# Substitutions in a nanobody against a bacterial lipoic acid-binding regulatory protein

The target, a bacterial lipoic acid-binding regulatory protein: MADGRRPEELLVFPCDYQFKVFTDRADVGVFRRTMIERARGVVGGSRLSVSERKSSRGRYTCFTMTVAVASRQQVDGVYQALRCLEGVCYLL

The starting nanobody, numbered sequentially rather than by an antibody scheme: EVQLVESGGGLVQTGDSLRLSCAASGSTSSISISAWFRQAPGKQRELVARVDRDGDPEYADFAKVRFTISRDTAKQTVYLQMSSLRPEDTAVYYCAVFSSTRSYWGQGTQVTVSS

Predicted starting complex, target first:
């Protein structure tokens, strides 16, 4: 019963990894700051940048958070932190 | 539980077109986003395109001109029409669907574009 498991990624670390986070929260500034804080809890002072766009019908704000990660454990840790973040509708 | 089966991959030449299909089965009523990802060897998996329940598509920059995502709701199938294929499009293409609590992924279909 392995259906639904994300396929393995073969990455060479360190690398820049993109996390795509969708929210329907109206106060996107607060959401963005909290999202960044949670990622910082995993990666510390590593390079991190965020861009945002509205979905084409405006229902969601999509954040692309690009993080310099040193290991798979950091990738997995950021995913775990983002899954616990209030207001995440989808995490790709 | 949702199961996804990708098909339509293969070996093609630069400039060719391909249509990938992703057939979903199982309990699909909670699925809100359907997407195609791709992963080339040694590279991060990247989003190609997504479409929500309203049919609202979004594309990665590299895909905006050459690729089209679409749905046939009656068949529970999501398509990726790829045009003007280039060697850098060579990758395993994965179909994925998302609810607020889960993601489901197919096994992938290989696309290889020769020069």
């Amino acid at each position: 019963m392995a259906d639904g498991r994300r396929p393995e990624e073969l990455l060479v670390f360190p690398c820049d990894y993109q996390f795509k986070v969708f929210t329907d929260r109206a106060d996107v500034g607060v959401f963005r700051r909290t999202m960044i804080e949670r990622a910082r809890g995993v990666v510390g002072g590593s390079r991190l940048s965020v861009s945002e766009r509205k979905s084409s019908r405006g229902r969601y704000t999509c954040f692309t958070m690009t993080v310099a990660v040193a290991s798979r454990q950091q990738v997995d840790g950021v995913y775990q932190a983002l899954r616990c973040l209030e207001g995440v509708c989808y995490l790709l | 539980e949702v199961q996804l089966v990708e098909s339509g991959g293969g070996l093609v030449q630069t400039g060719d077109s391909l249509r990938l299909s992703c057939a979903a089965s199982g309990s699909t009523s909670s699925i809100s986003i359907s997407a195609w990802f791709r992963q080339a060897p040694g590279k991060q998996r990247e989003l190609v395109a997504r479409v929500d329940r309203d049919g609202d598509p979004e594309y990665a920059d590299f895909a905006k001109v050459r690729f089209t995502i679409s749905r046939d709701t009656a068949k529970q199938t999501v398509y990726l029409q790829m045009s003007s294929l280039r060697p850098e499009d060579t990758a395993v293409y994965y179909c994925a669907v998302f609810s607020s609590t889960r993601s489901y992924w197919g096994q992938g279909t290989q696309v290889t574009v020769s020069s």

Every structure and binding outcome described here was computed, and none was measured.

## CDR3 at the target's C-terminus, and the CDR2 loop

The first mutant, F98R in CDR3, was predicted to bind far more weakly than the starting design, which remained the baseline. The binder's Phe98 had rested against Leu92, the target's last residue. With arginine there, the nanobody could not be placed reliably. A charged side chain was probably a poor replacement for an aromatic ring beside a leucine.

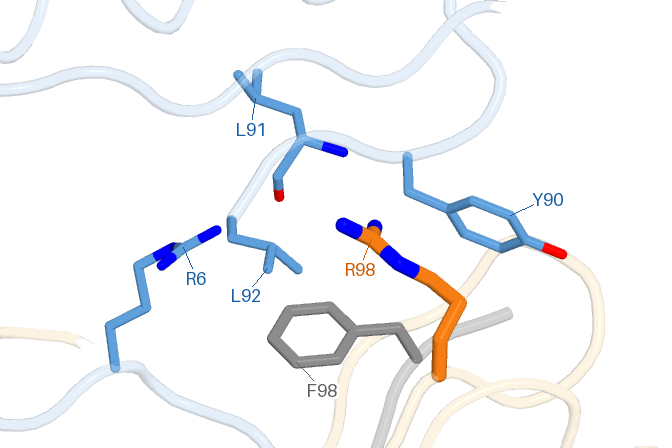
F98R overlaid on the earlier pose, with the old side chain in gray, the new one in orange, and target Arg6, Tyr90, Leu91 and Leu92 in blue. Each close-up shows one of several predicted models, with close polar atoms joined by dashes; some don't hold up in repeat predictions, and the text doesn't count them.

F98E also came out far behind in the prediction. Again, no dependable binding mode emerged once the ring facing target Leu92 was gone. Since both charges fared badly, the loss of hydrophobic contact was a likelier cause than the sign of the charge.

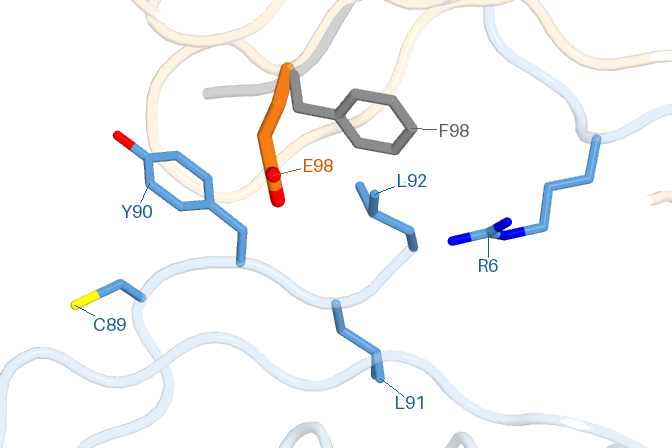
F98E overlaid on the earlier pose, near target Arg6 and Cys89 through Leu92.

D54M, in CDR2, left predicted affinity about the same and was not kept. The aspartate had only grazed target Arg57, and methionine found no lasting partner, so little seemed to be at stake. Elsewhere, binder Thr101 gained contact with target Val88, to no evident benefit.

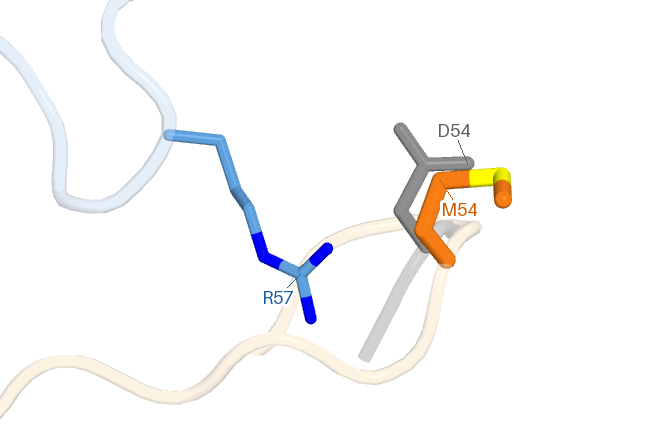
D54M beside target Arg57.

S100T, in CDR3, drew level with the baseline in silico and was also set aside. Serine had brushed target Cys89 and Tyr90, and threonine added only a faint contact with Val88. A new hydrogen bond from binder Ser103 to target Asp3 brought no net gain.

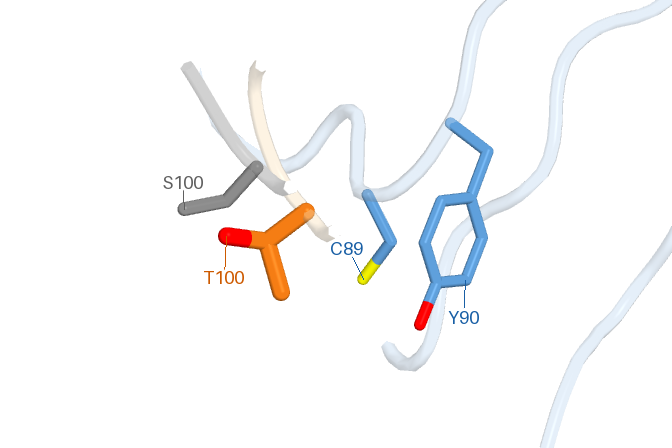
S100T beside target Cys89 and Tyr90.

With F98I, predicted affinity was far lower. Isoleucine is hydrophobic, like the phenylalanine that had met target Leu92, yet it too left the nanobody's placement uncertain. Taken together, the substitutions here suggested that the position needed the reach or flat shape of the ring as well as its hydrophobicity.

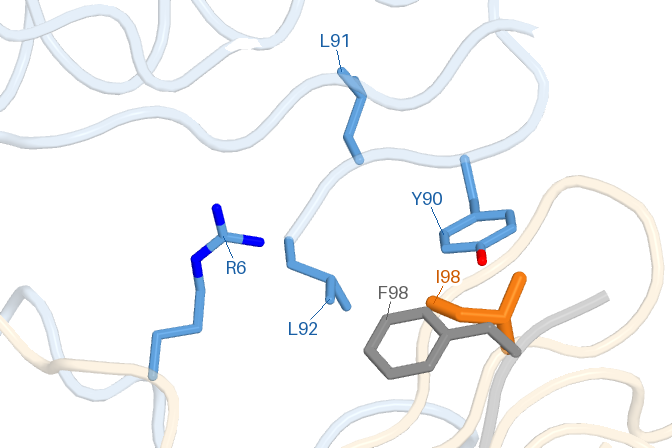
F98I with target Arg6, Tyr90, Leu91 and Leu92.

P57T, in CDR2, outperformed the starting design in silico and became the baseline. Proline and threonine both merely skimmed target Ser56, so direct contact did not explain the gain. Binder Asp56 acquired a hydrogen bond to that serine's backbone and binder Thr101 met target Leu91, while some packing against target Ser55, Arg57 and Leu92 was lost. Proline restricts the backbone, and replacing it may have let the loop settle differently.

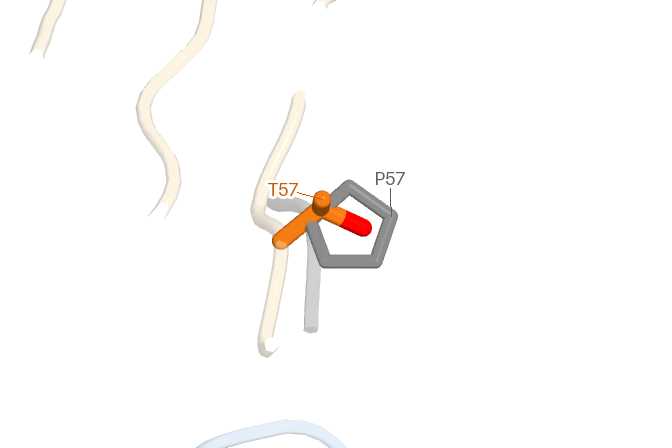
P57T, with no target residue near enough to draw.

## The CDR loops against aromatic and basic surfaces

S32D, in CDR1, was predicted to bind more tightly and was carried forward with P57T. Serine had lain against target Tyr90 and hydrogen-bonded to it. Aspartate kept those interactions, adding a hydrogen bond to target Tyr60 and a salt bridge to target Arg59. A carboxylate seemed well suited to this spot, since it can accept hydrogen bonds from tyrosine hydroxyls while pairing with a positive charge.

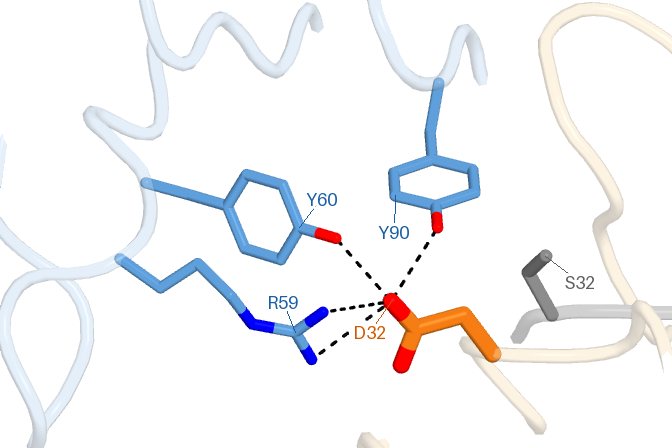
S32D with target Arg59, Tyr60 and Tyr90.

E58D, in CDR2, underperformed this new baseline in silico. Glutamate had formed a salt bridge with target Lys20, whereas aspartate made only glancing contact with target Phe22, Arg53, Lys54 and Cys62. Binder Ile33 also parted from Phe22. The charge was unchanged, so the likely problem was reach: aspartate is shorter by one methylene group.

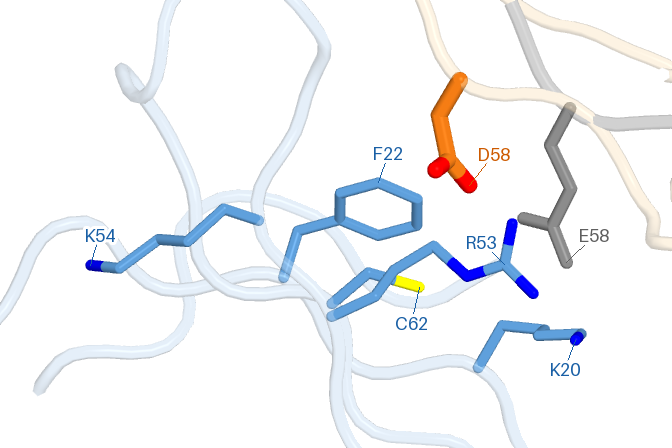
E58D among target Lys20, Phe22, Arg53, Lys54 and Cys62.

S100M made no appreciable difference to predicted affinity, and the baseline kept its serine. Either side chain lay only at the fringe of target Cys89 and Tyr90. Binder Asp52 and Asp54 gained contacts with target Arg59, while binder Glu1 lost a salt bridge to target Arg5, changes that may have offset one another.

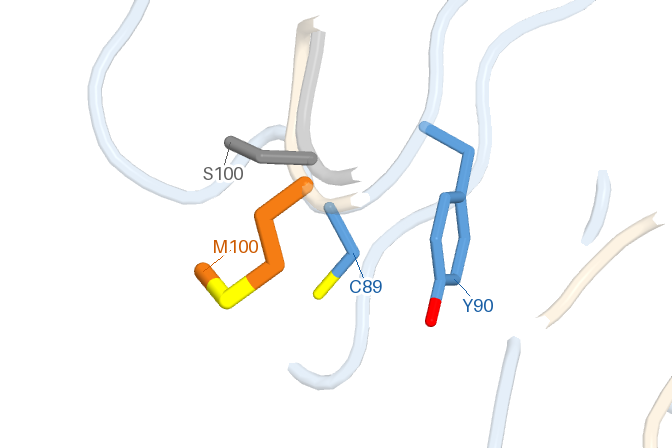
S100M beside target Cys89 and Tyr90.

D56N, in CDR2, was expected to reduce affinity sharply. Aspartate had formed a salt bridge with target Arg53 and nestled against target Ser55 and Ser56, hydrogen-bonding to the latter. Asparagine engaged target Arg57 instead, and binder Asp32 lost its links to target Arg59 and Tyr60. Because asparagine is nearly the same size as aspartate, the comparison pointed to the importance of the negative charge.

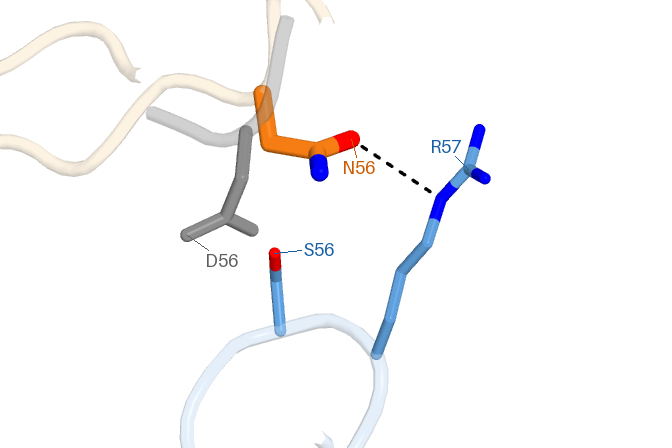
D56N near target Ser56 and Arg57, with the old binder overlaid on the new pose.

I33T, in CDR1, came out behind in the prediction. Isoleucine had bridged a hydrophobic patch made of target Phe22, Tyr90 and Leu92, but the smaller, more polar threonine reached only Tyr90. Its neighbour Asp32 lost its salt bridge and hydrogen bonds to the target, suggesting that the isoleucine also helped hold CDR1 in position.

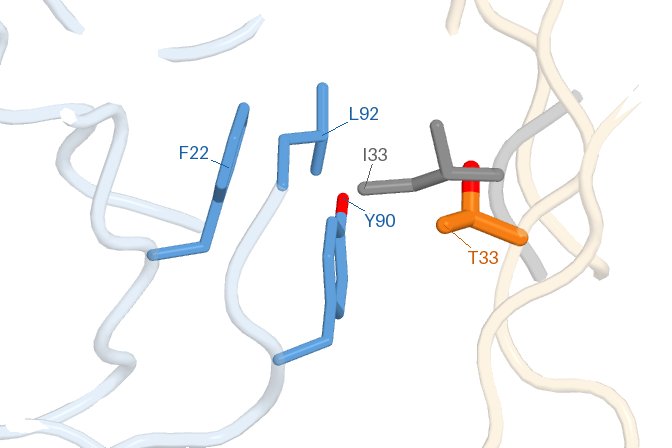
I33T with target Phe22, Tyr90 and Leu92.

For D56T, predicted affinity was lower than the baseline's. Threonine retained only a light touch on target Ser56. Binder Glu58 took over the salt bridge to target Arg53, but Asp32 again let go of target Arg59 and Tyr60. Although the setback was smaller than with asparagine, neither neutral polar residue could stand in for the aspartate.

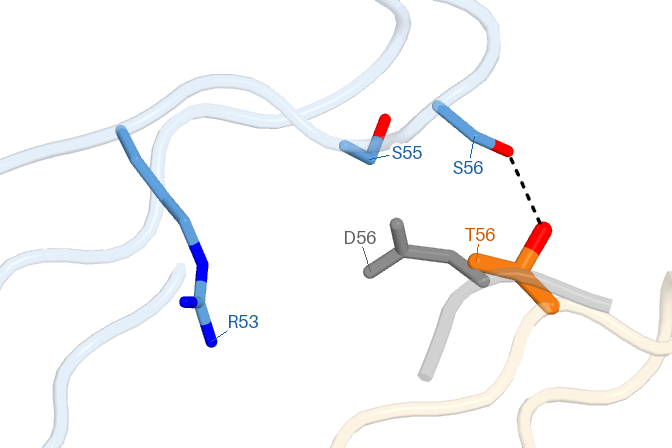
D56T with target Arg53, Ser55 and Ser56.

## CDR3 between the target's two ends

S103Y was expected to enhance affinity and joined S32D and P57T in the baseline. Serine had offered a hydrogen bond to target Asp3. Tyrosine lay against target Asp3, Tyr90 and Leu91 and hydrogen-bonded to the Leu91 backbone, so its larger side chain probably helped by spanning both ends of the target chain. In the binder's framework, Gln39 and Gly42 gained hydrogen bonds to the target backbone, although Gln44 gave up contacts with target Leu11 and Asp16.

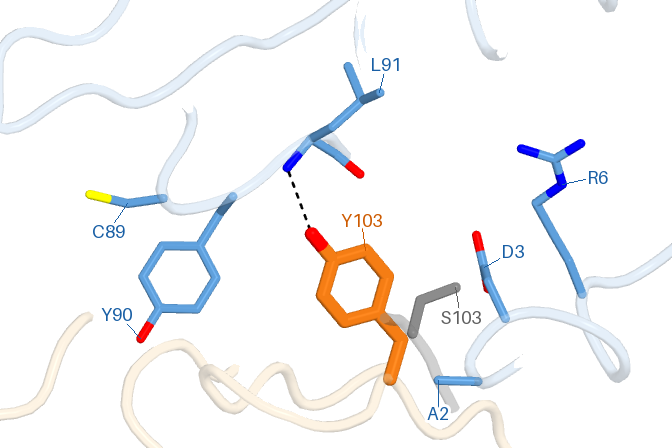
S103Y among target Ala2, Asp3, Arg6, Cys89, Tyr90 and Leu91.

## Charged side chains of CDR2

The R53E mutant was predicted to bind much more weakly than the updated baseline. The binder's Arg53, distinct from the target residue of the same number, had leaned against target Arg59 despite their like charges. Glutamate might look like a natural partner for Arg59, but it made no stable target contact, and binder Asp32 lost its hold on target Arg59 and Tyr60. Another acid in an already acidic loop may have disturbed the local arrangement.

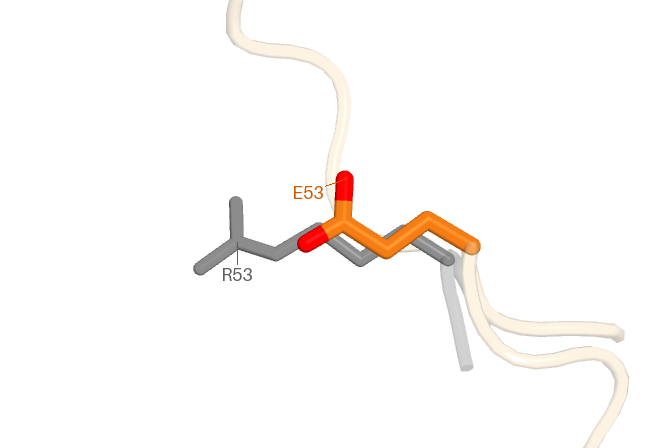
R53E with the old binder overlaid on the new pose and no target residue near enough to draw.

E58D, tried again with Tyr103 in the binder, fell far behind in the prediction. The salt bridge to target Lys20 gave way to one with target Arg53, along with contact with target Phe22. The nanobody shifted, separating its Asp32 from target Arg59 and Tyr60. One salt bridge was apparently no substitute for the other, and on both baselines the longer acid was favored.

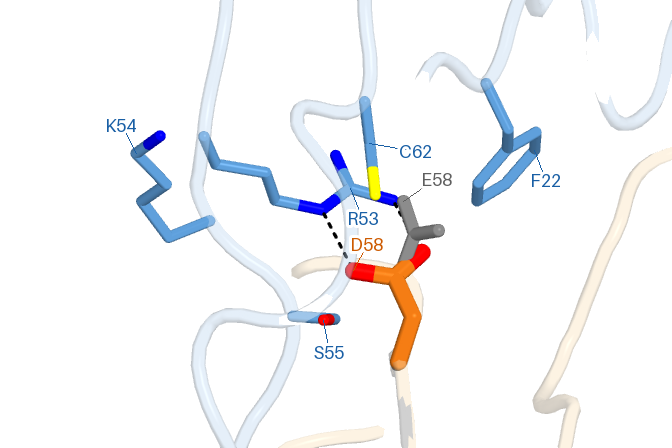
E58D near target Phe22, Arg53, Lys54, Ser55 and Cys62, with the old binder overlaid on the new pose.

## CDR1 and the middle of CDR3

S100M, also repeated on the Tyr103 baseline, underperformed by a wide margin in silico. Serine had scarcely reached target Tyr90, and methionine held no consistent contact, so the local change did not explain the size of the drop. Farther away, binder Asp32 lost target Arg59 and Tyr60. The same substitution had been neutral before S103Y, a reminder that tolerance can depend on the rest of the sequence.

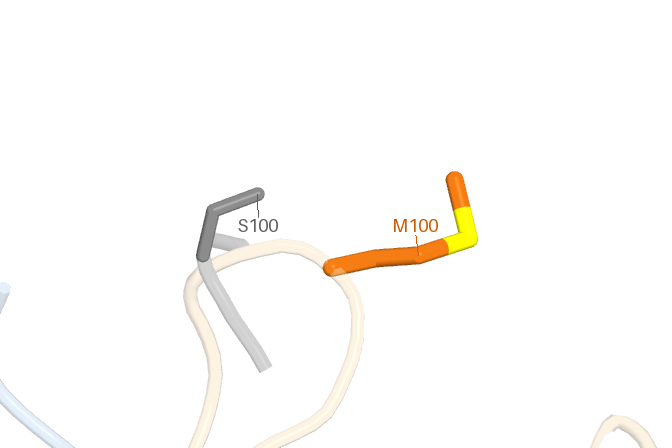
S100M with the old binder overlaid on the new pose and no target residue within drawing range.

D32M lowered predicted affinity greatly. Aspartate had engaged target Arg59, Tyr60 and Tyr90, while methionine kept none of these partners and the nanobody moved on the target. Binder Arg50 picked up contacts with the tyrosines without making up the loss. This supported the idea that position 32 depended on polar interactions that methionine could not supply.

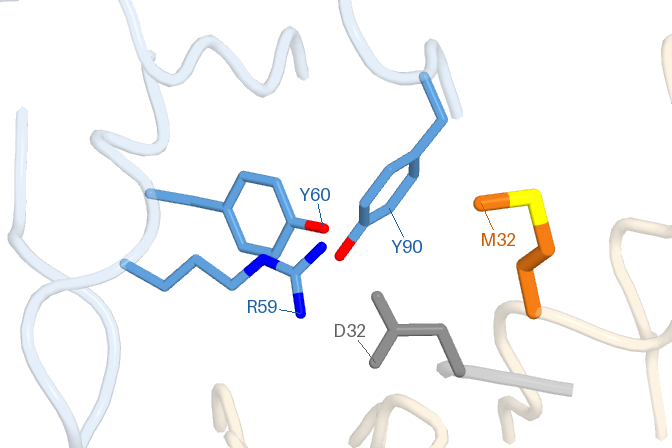
D32M with target Arg59, Tyr60 and Tyr90.

R102I, in CDR3, was predicted to bind far more weakly. Arginine had rested on target Ala2, whereas isoleucine only brushed target Gly4. The binding orientation changed, and binder Asp32 again lost target Arg59 and Tyr60. The Ala2 contact alone seemed too modest to account for this, and an altered loop shape was one possible cause.

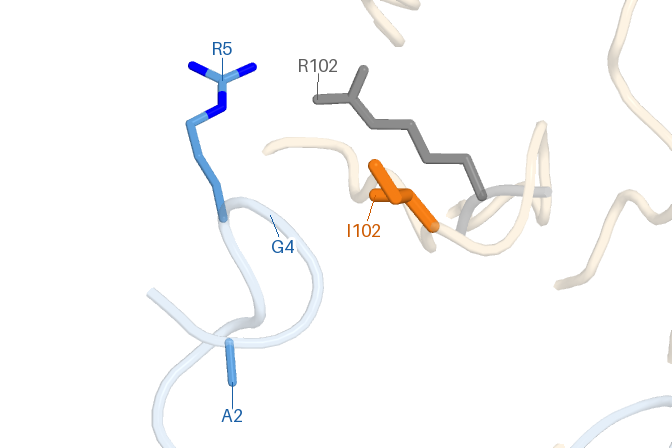
R102I beside target Ala2, Gly4 and Arg5.

T101A, next door, came out far behind in the prediction as well. Threonine had made only marginal contact with target Ala2, and alanine made none that persisted. Yet the nanobody shifted, with the same losses at its Asp32. The direct contacts did not explain the result, though threonine may have supported the conformation of CDR3.

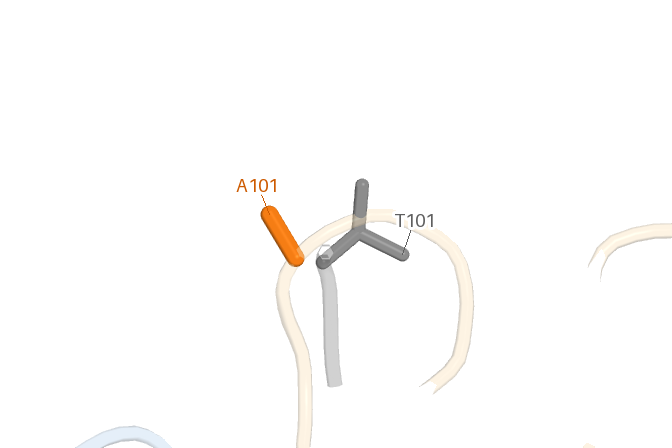
T101A, with no target residue near enough to draw.

## The interface as a whole

The best design combined S32D, P57T and S103Y, and its predicted affinity was far higher than that of the starting nanobody. Its interface was modelled with confidence.

Its sequence: EVQLVESGGGLVQTGDSLRLSCAASGSTSSIDISAWFRQAPGKQRELVARVDRDGDTEYADFAKVRFTISRDTAKQTVYLQMSSLRPEDTAVYYCAVFSSTRYYWGQGTQVTVSS

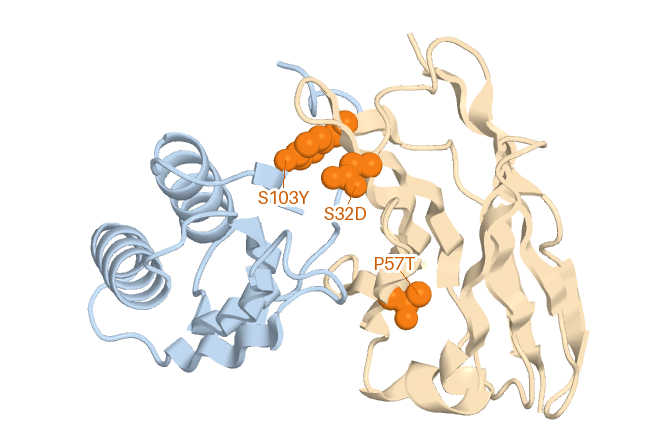
The final complex, with the target in pale blue, the binder in pale orange, and the side chains introduced by S32D, P57T and S103Y as orange spheres.

The predictions favored hydrophobic and aromatic side chains over the target's Phe22 and C-terminal residues. In the binder, Ile33 covered target Phe22 and Tyr90, Phe98 met target Tyr90 and Leu92, and Tyr103 reached from target Asp3 to Leu91. Around this patch, they favored acids of suitable length: binder Asp32 for target Arg59 and the nearby tyrosines, Asp56 for target Arg53, and Glu58 for target Lys20. Binder Asp54, replaceable early on, also paired with Arg59 in the final model. Threonine was preferred to proline at binder position 57, probably for an indirect reason.

The binder's framework also carried part of the modelled interface. Gln39, Gly42, Arg45, Tyr94 and Trp105 held the target's N-terminal loop, while Phe37, Gln44 and Leu47 made further contacts. None of these was substituted, so their preferences remained untested.

The predictions argued against replacing the binder's Phe98 with a charged or branched side chain, making Ile33 smaller and polar, neutralizing Asp32 or Asp56, shortening Glu58, or reversing the charge of its Arg53. With Tyr103 present, they also favored leaving Ser100, Thr101 and Arg102 alone, despite their sparse contacts. The most frequent warning sign was binder Asp32 losing target Arg59 and Tyr60, even when the substitution lay in another loop.